The target is the ferritin-like domain-containing protein from Halohasta, possibly one domain of a longer chain; the binder is a 63-residue minibinder.

Target sequence: MTVETLHDKFVYELQQVYYIETELVDILDEMVESTADETISEGFETHQRETAEQARRLEGVFDALDEPTELRQCHALDGLIEDRQAFLDSAVADTDLIDLYNVGAGVKVERLEISAYEGLLTHADRLDLPNEVTEPLEENLDQEEATLKELKGTMSGSTVHQLLGRLMG

Starting binder, the first template: QMTPEDEERVRAEAEEEAREEIAAKKAASGGDMPEDEEKFSSQILFIHILKRQRELWKERQAQ

Everything below is computed, not measured: a structure prediction model supplied the contacts, and its score for the interface, rather than any assay, decided how each mutant was labelled.

## Trial 1: Q43E

The mutation replaced Gln43, in the binder's second helix, with glutamate. In the template, Gln43 hydrogen-bonded to Arg49 and Glu53 of the target and lay against both. The mutant ranked lower than the template, which was kept. Glu43 made only slight contact with Arg49, and the link to Glu53 was gone. A likely reason is charge: glutamate could suit Arg49, but it also brings a negative group towards the target's Glu53, where neutral glutamine can hydrogen-bond to both residues.

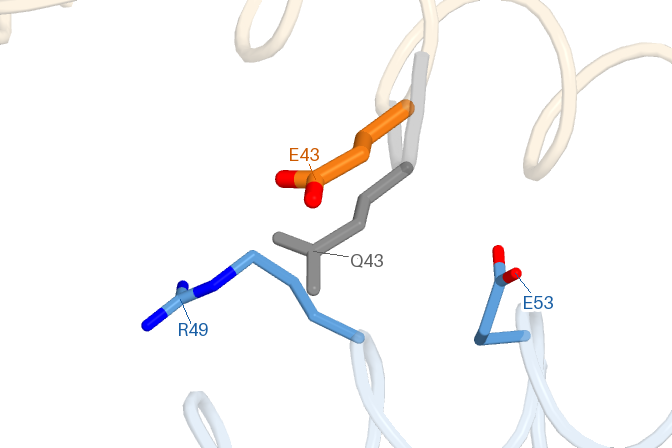
Q43E with the target's Arg49 and Glu53; the old side chain is gray, the new one orange and the target's residues blue. The close-ups each come from a single predicted structure, whose polar contacts are dashed; a bond that most other predictions lack is treated as absent in the text.

## Trial 2: K58L

Lys58, near the end of the second helix, formed a salt bridge with the target's Glu23. The mutation put leucine there, removing the charge but keeping a fairly large side chain. It was predicted to be harmless, with no real change in rank, and the template stayed as it was. Leu58 found no lasting contact on the target. The salt bridge therefore seems to have contributed little to predicted affinity in this setting, perhaps because a charged pair at the edge of an interface is easily replaced by water.

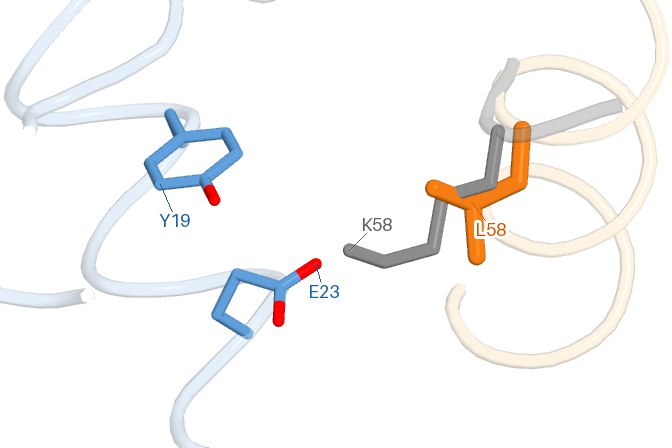
K58L, with Tyr19 and Glu23 of the target.

## Trial 3: W57F/K58S

This mutant changed two neighbors. Trp57 packed against the target's Tyr19 and Leu71, while Lys58 held its salt bridge with Glu23. Phenylalanine kept an aromatic ring at 57 but a smaller one; serine at 58 was short and uncharged. Predicted affinity fell sharply, and the template was retained. Phe57 only grazed Leu71 and no longer packed on Tyr19, while Ser58 touched nothing steadily. The smaller ring probably covered less of the nonpolar surface, but with both positions changed, the loss cannot be assigned to either one.

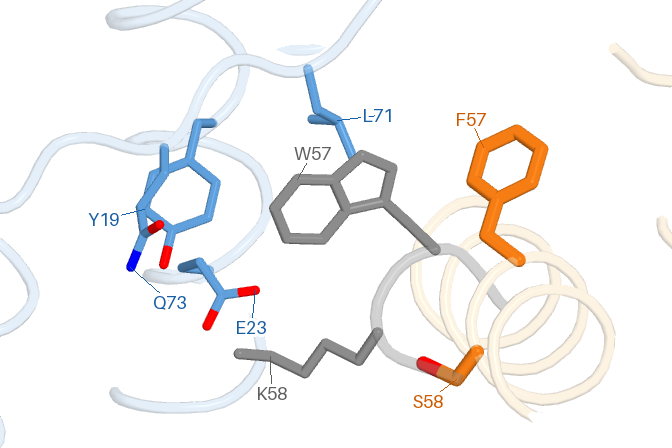
W57F/K58S beside the target's Tyr19, Glu23, Leu71 and Gln73.

## Trial 4: K58N

Here Lys58 was changed alone, this time to asparagine, which is polar, short and uncharged. The residue at stake was again the partner of the target's Glu23. The mutation was predicted to destabilize the complex, and the template was not replaced. Asn58 made no steady contact with the target. Losing the salt bridge cannot be the whole explanation, since K58L lost it too without a change in rank. The contacts do not show why asparagine fared worse than leucine.

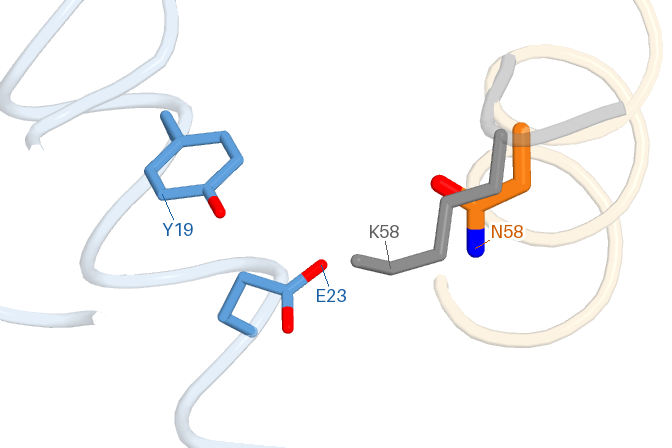
K58N, with the target's Tyr19 and Glu23 drawn.

## Trial 5: K39E/F40N

Both mutations fell at the start of the second helix. Lys39 formed a salt bridge with the target's Glu53, and Phe40 packed on Arg49. Glutamate reversed the charge at 39; asparagine replaced the aromatic ring at 40 with a small polar group. The mutant ranked far lower, leaving the template in place. Neither new residue held a contact with the target. Nearby, Gln43 lost its hydrogen bond to Arg49 and its packing on Glu53, although Phe46 gained contacts with Ala55 and Glu59. Placing Glu39 near the target's Glu53 would be expected to cause repulsion, but the share owed to each mutation is unknown.

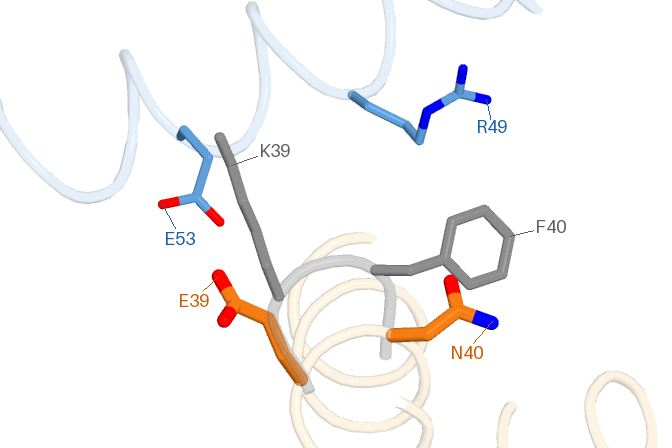
K39E/F40N near Arg49 and Glu53 of the target.

## Trial 6: R54M

Arg54 lay against the target's Thr22, Glu23 and Asp26, and formed salt bridges with the two acids. The mutation exchanged it for methionine, which is uncharged, flexible and nonpolar. Despite the loss of both salt bridges, the mutant ranked higher than the template and became the new template. Met54 packed on Tyr19, Thr22, Glu23 and Leu71. The gain plausibly came from placing a nonpolar side chain against Tyr19 and Leu71, which in the prediction outweighed the charge pairs given up.

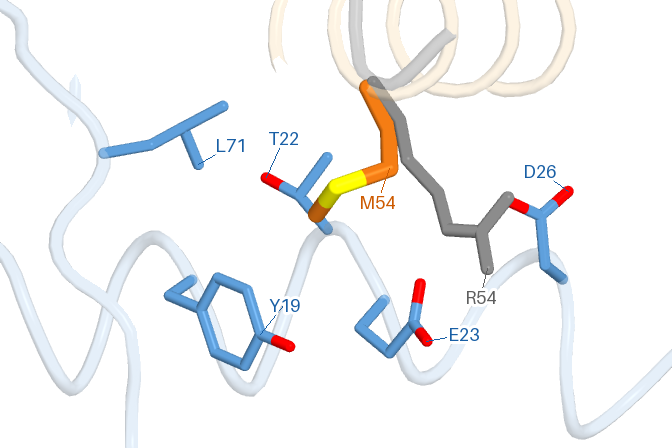
R54M among the target's Tyr19, Thr22, Glu23, Asp26 and Leu71.

## Trial 7: F40Q/I47N

With Met54 now in the template, two nonpolar residues were made polar. Phe40 packed on the target's Arg49; Ile47, one of the more buried contacts, packed on Val25, Gln48 and Arg49. They became glutamine and asparagine. The pair was predicted to be strongly harmful, so the template did not change. Gln40 had no steady contact and Asn47 kept only Val25. Unchanged Gln43 also lost its hydrogen bond to Arg49 and its packing on Arg49 and Glu53. Polar side chains probably make poor substitutes for nonpolar packing here, though the two effects were not separated.

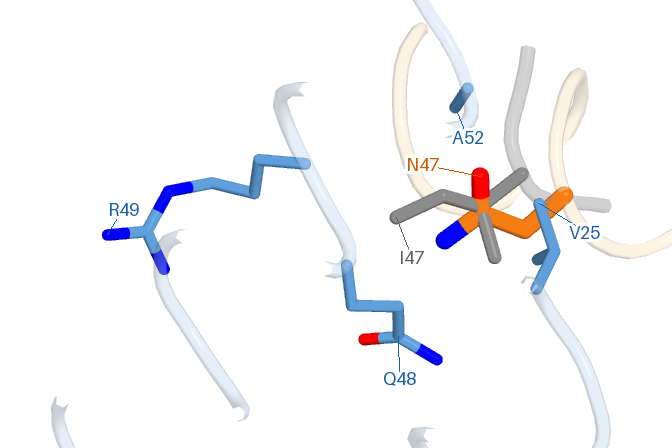
I47N, with Val25, Gln48, Arg49 and Ala52 of the target.

## Trial 8: Q1K/I44F

These mutations were far apart in the chain. Gln1, in the loose N-terminal loop, was only marginally in touch with the target's Pro68 and Glu70. Ile44, in the second helix, had slight contact with Arg49. The mutations introduced lysine and phenylalanine. The mutant ranked lower, and the template was carried forward unaltered. Lys1 did gain a salt bridge with Glu70, but Phe44 made no steady contact. Phe40 came off Arg49, and Gln43 lost its hydrogen bond to Arg49 and its packing on Glu53. The bulkier Phe44 may have disturbed these neighbors, but that remains a guess because the two mutations were tested together.

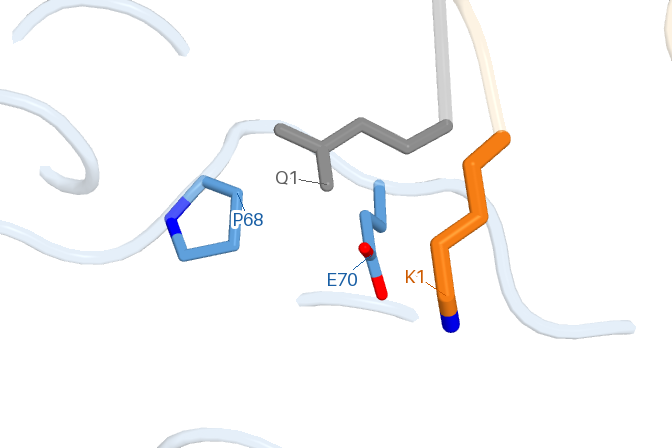
Q1K beside the target's Pro68 and Glu70.

## Trial 9: W57L

Trp57 was now changed alone. In the current template it packed on Tyr19, Leu71 and Gln73 of the target; leucine is nonpolar too, but smaller and not aromatic. Predicted affinity dropped by a wide margin, and the template kept its tryptophan. Leu57 still packed on Leu71, but its contacts with Tyr19 and Gln73 disappeared, and Met54 also lost its packing on Tyr19. Nonpolar character alone thus appears insufficient at this position: the broad aromatic surface of tryptophan probably matters.

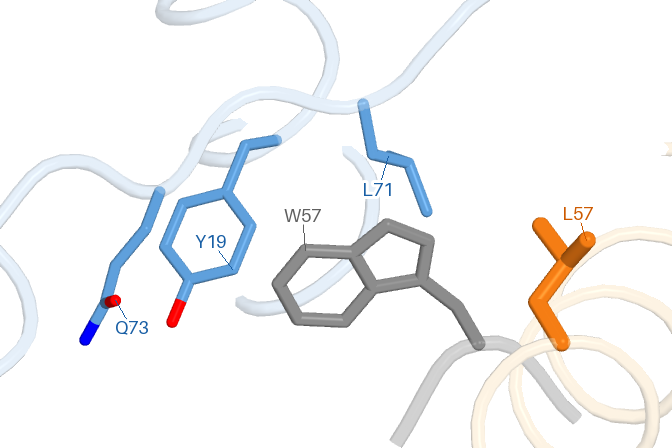
W57L, with the target's Tyr19, Leu71 and Gln73.

## Trial 10: F46H/K58R

Phe46 packed on the target's Ala52 and Arg56, and Lys58 paired with Glu23. Histidine kept a ring at 46 while adding polar nitrogen atoms; arginine kept the positive charge at 58. The pair was predicted to stabilize the complex, and this mutant became the template. His46 still packed on Ala52 and Arg56 and added a hydrogen bond to Glu59. Arg58 formed salt bridges with both Glu23 and Asp26. Elsewhere, Ile44 packed on Arg49 and Leu50 on Tyr18. Both new side chains suit the acidic residues they met, but the trial does not reveal which mutation brought the gain, or whether both did.

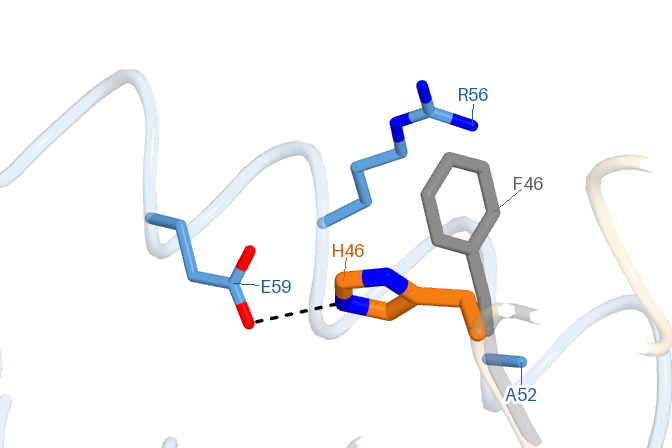
F46H near Ala52, Arg56 and Glu59 of the target.

## Trial 11: L50V

Leu50 sat mid-interface, packing on the target's Tyr18, Thr22, Ala52 and Ala55. Valine, also nonpolar, is one carbon shorter. The mutant ranked lower, so Leu50 remained. Val50 reached Thr22, Val25 and Ala52, but no longer Tyr18 or Ala55. His46 also lost its hydrogen bond to Glu59, and Trp57 its packing on Gln73. The shorter side chain probably filled the space less well.

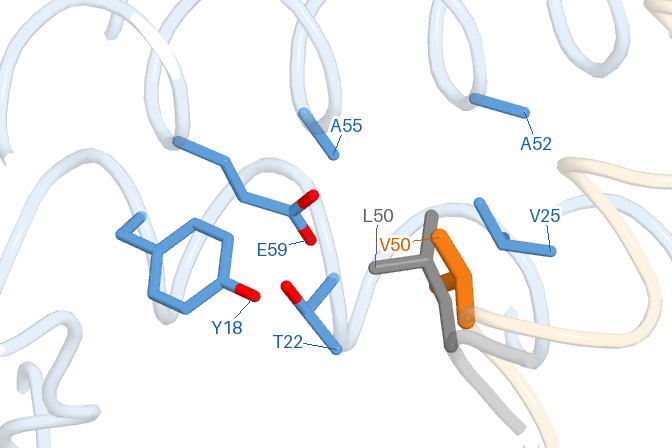
L50V, with Tyr18, Thr22, Val25, Ala52, Ala55 and Glu59 of the target.

## Trial 12: L50I/K51R

Leu50 was changed again, to isoleucine, together with its neighbor Lys51, which packed on the target's Val25 and formed a salt bridge with Asp29. Isoleucine matches leucine in size but differs in shape, and arginine preserves lysine's charge. This mutant was predicted to be much weaker, and the template held. Ile50, like valine before it, lost Tyr18 and Ala55 while touching Val25. Arg51 kept the salt bridge but not the packing on Val25. His46 and Gln53 each lost a hydrogen bond, to Glu59 and Tyr18 respectively, and the binder's Arg11 came close to the target's like-charged Arg56. Shape may matter at 50, but the two mutations cannot be judged separately.

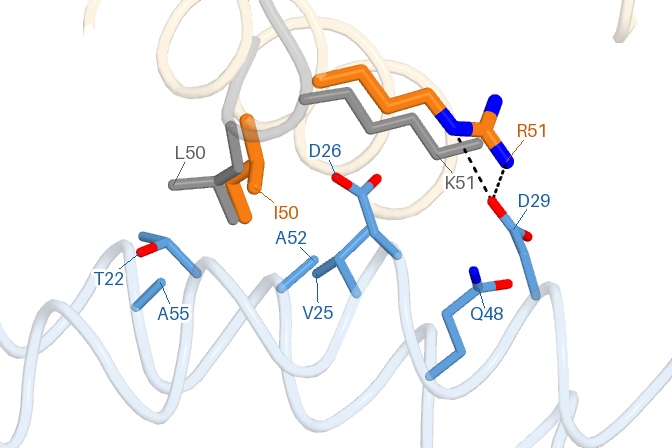
L50I/K51R among the target's Thr22, Val25, Asp26, Asp29, Gln48, Ala52 and Ala55.

## Trial 13: Q43Y/H46W

Two larger aromatic residues were introduced one helical turn apart. Gln43 hydrogen-bonded to and packed on the target's Arg49 and Glu53; His46 packed on Ala52 and Arg56 and hydrogen-bonded to Glu59. Tyrosine and tryptophan took their places. The complex was predicted to be heavily destabilized, and neither mutation was kept. Tyr43 still packed on Arg49 and Glu53, but without the hydrogen bonds; Trp46 packed only on Arg56. Ile44 and Ile47 lost contact with Arg49, and Leu50 with Tyr18. The added bulk probably pushed neighboring residues out of place, though either mutation could be chiefly responsible.

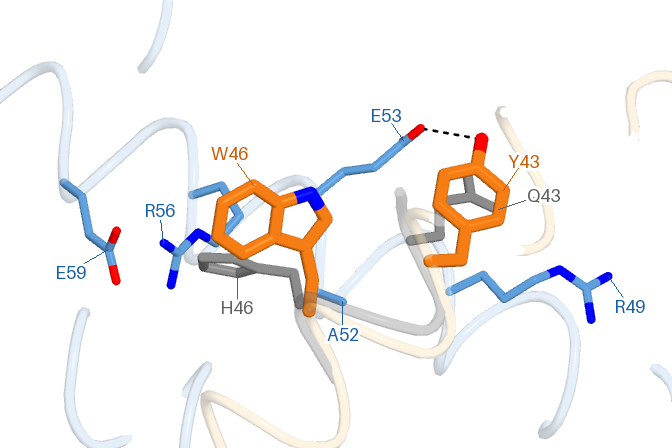
Q43Y/H46W, with the target's Arg49, Ala52, Glu53, Arg56 and Glu59.

## Trial 14: K25R

Lys25 lies on the binder's first helix, where it formed a salt bridge with the target's Glu45. Arginine carries the same charge on a larger head group. The mutant ranked level with the template, which was left unchanged. Arg25 lost the salt bridge and came close to the target's Arg49, a like charge, and Ile44 no longer packed on Arg49. These changes look unfavorable, so the contacts do not explain the neutral result; perhaps this salt bridge adds little.

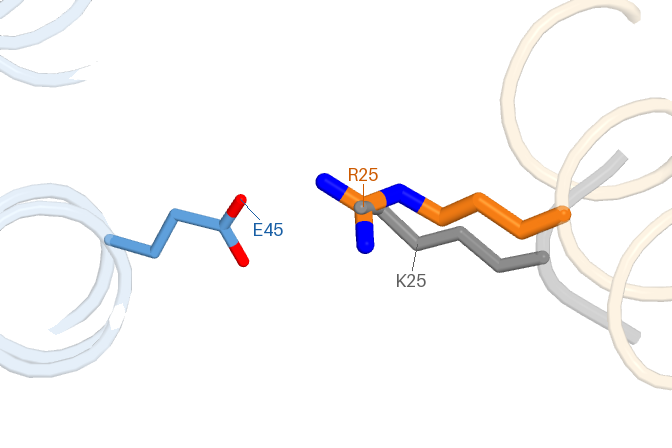
K25R beside Glu45 of the target.

## Trial 15: K51E

Lys51 was now tested alone, with its charge reversed. In the template it packed on the target's Val25 and paired with Asp29. Glutamate was expected to reduce affinity severely, and Lys51 was kept. The binder settled in a different pose, with Glu51 forming a salt bridge with Arg56. In the original pose, Glu51 would have faced the like charge of Asp29, a probable reason for the shift.

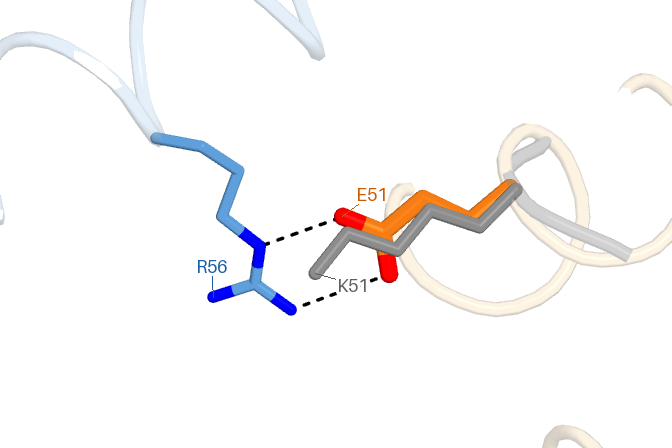
K51E, the old binder laid onto the new pose, with the target's Arg56.

## Trial 16: Q1H

Gln1, in the N-terminal loop, had only slight contact with the target's Glu70. Histidine replaced it. The mutation was predicted to be harmless, neither raising nor lowering the rank appreciably, and the template was not updated. His1 made no steady contact, in keeping with a position that had little to lose.

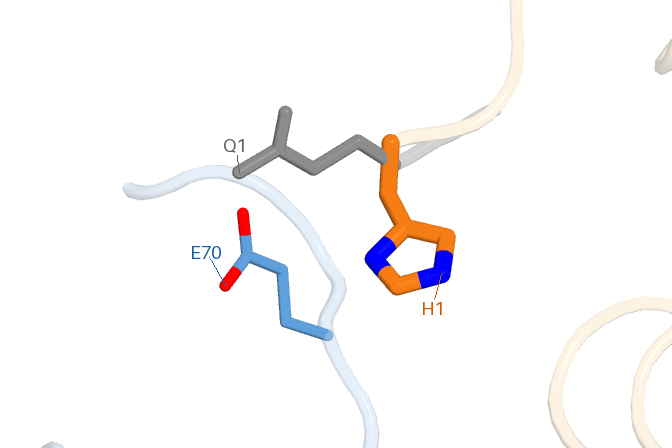
Q1H near the target's Glu70.

## What this target wants from a binder

The best design combined R54M, F46H and K58R, and ranked higher than the starting binder.

Final sequence: QMTPEDEERVRAEAEEEAREEIAAKKAASGGDMPEDEEKFSSQILHIHILKRQMELWRERQAQ

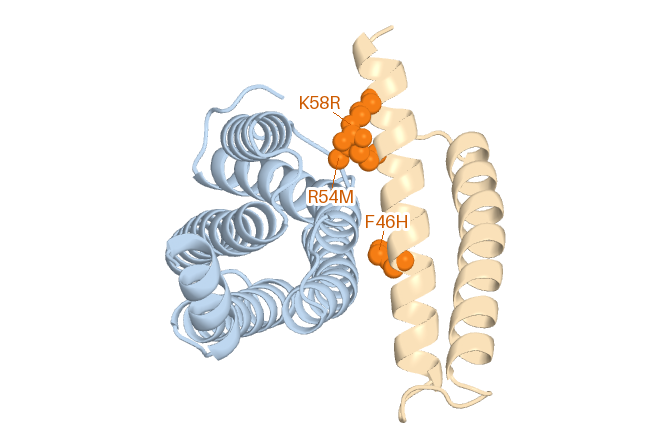
The whole final complex, target pale blue and binder pale orange, with side chains that differ from the start as orange spheres.

The predictions favor a second helix with a nonpolar face flanked by well-placed polar and positive groups. Trp57 is the clearest requirement: leucine alone was far worse, and phenylalanine failed alongside K58S. Met54 suits the surface around Tyr19 and Leu71 better than arginine did. Leu50 is preferred to valine, and probably to isoleucine, which was tested only with K51R. Phe40 and Ile47 likely need to stay nonpolar, though their polar replacements were never tested singly.

Among the polar positions, Gln43 suits Arg49 and Glu53 together; glutamate was worse, and tyrosine failed in a pair. Lys51 should keep its positive charge near Asp29. His46 and Arg58 look favorable near Glu59 and the Glu23/Asp26 pair, but they arrived together. Position 58 tolerated leucine yet not asparagine, position 25 accepted lysine or arginine, and position 1 seems to matter little.

The main things to avoid are negative charge facing the target's acids, polar groups in the nonpolar center, and extra bulk where the helix already fits closely.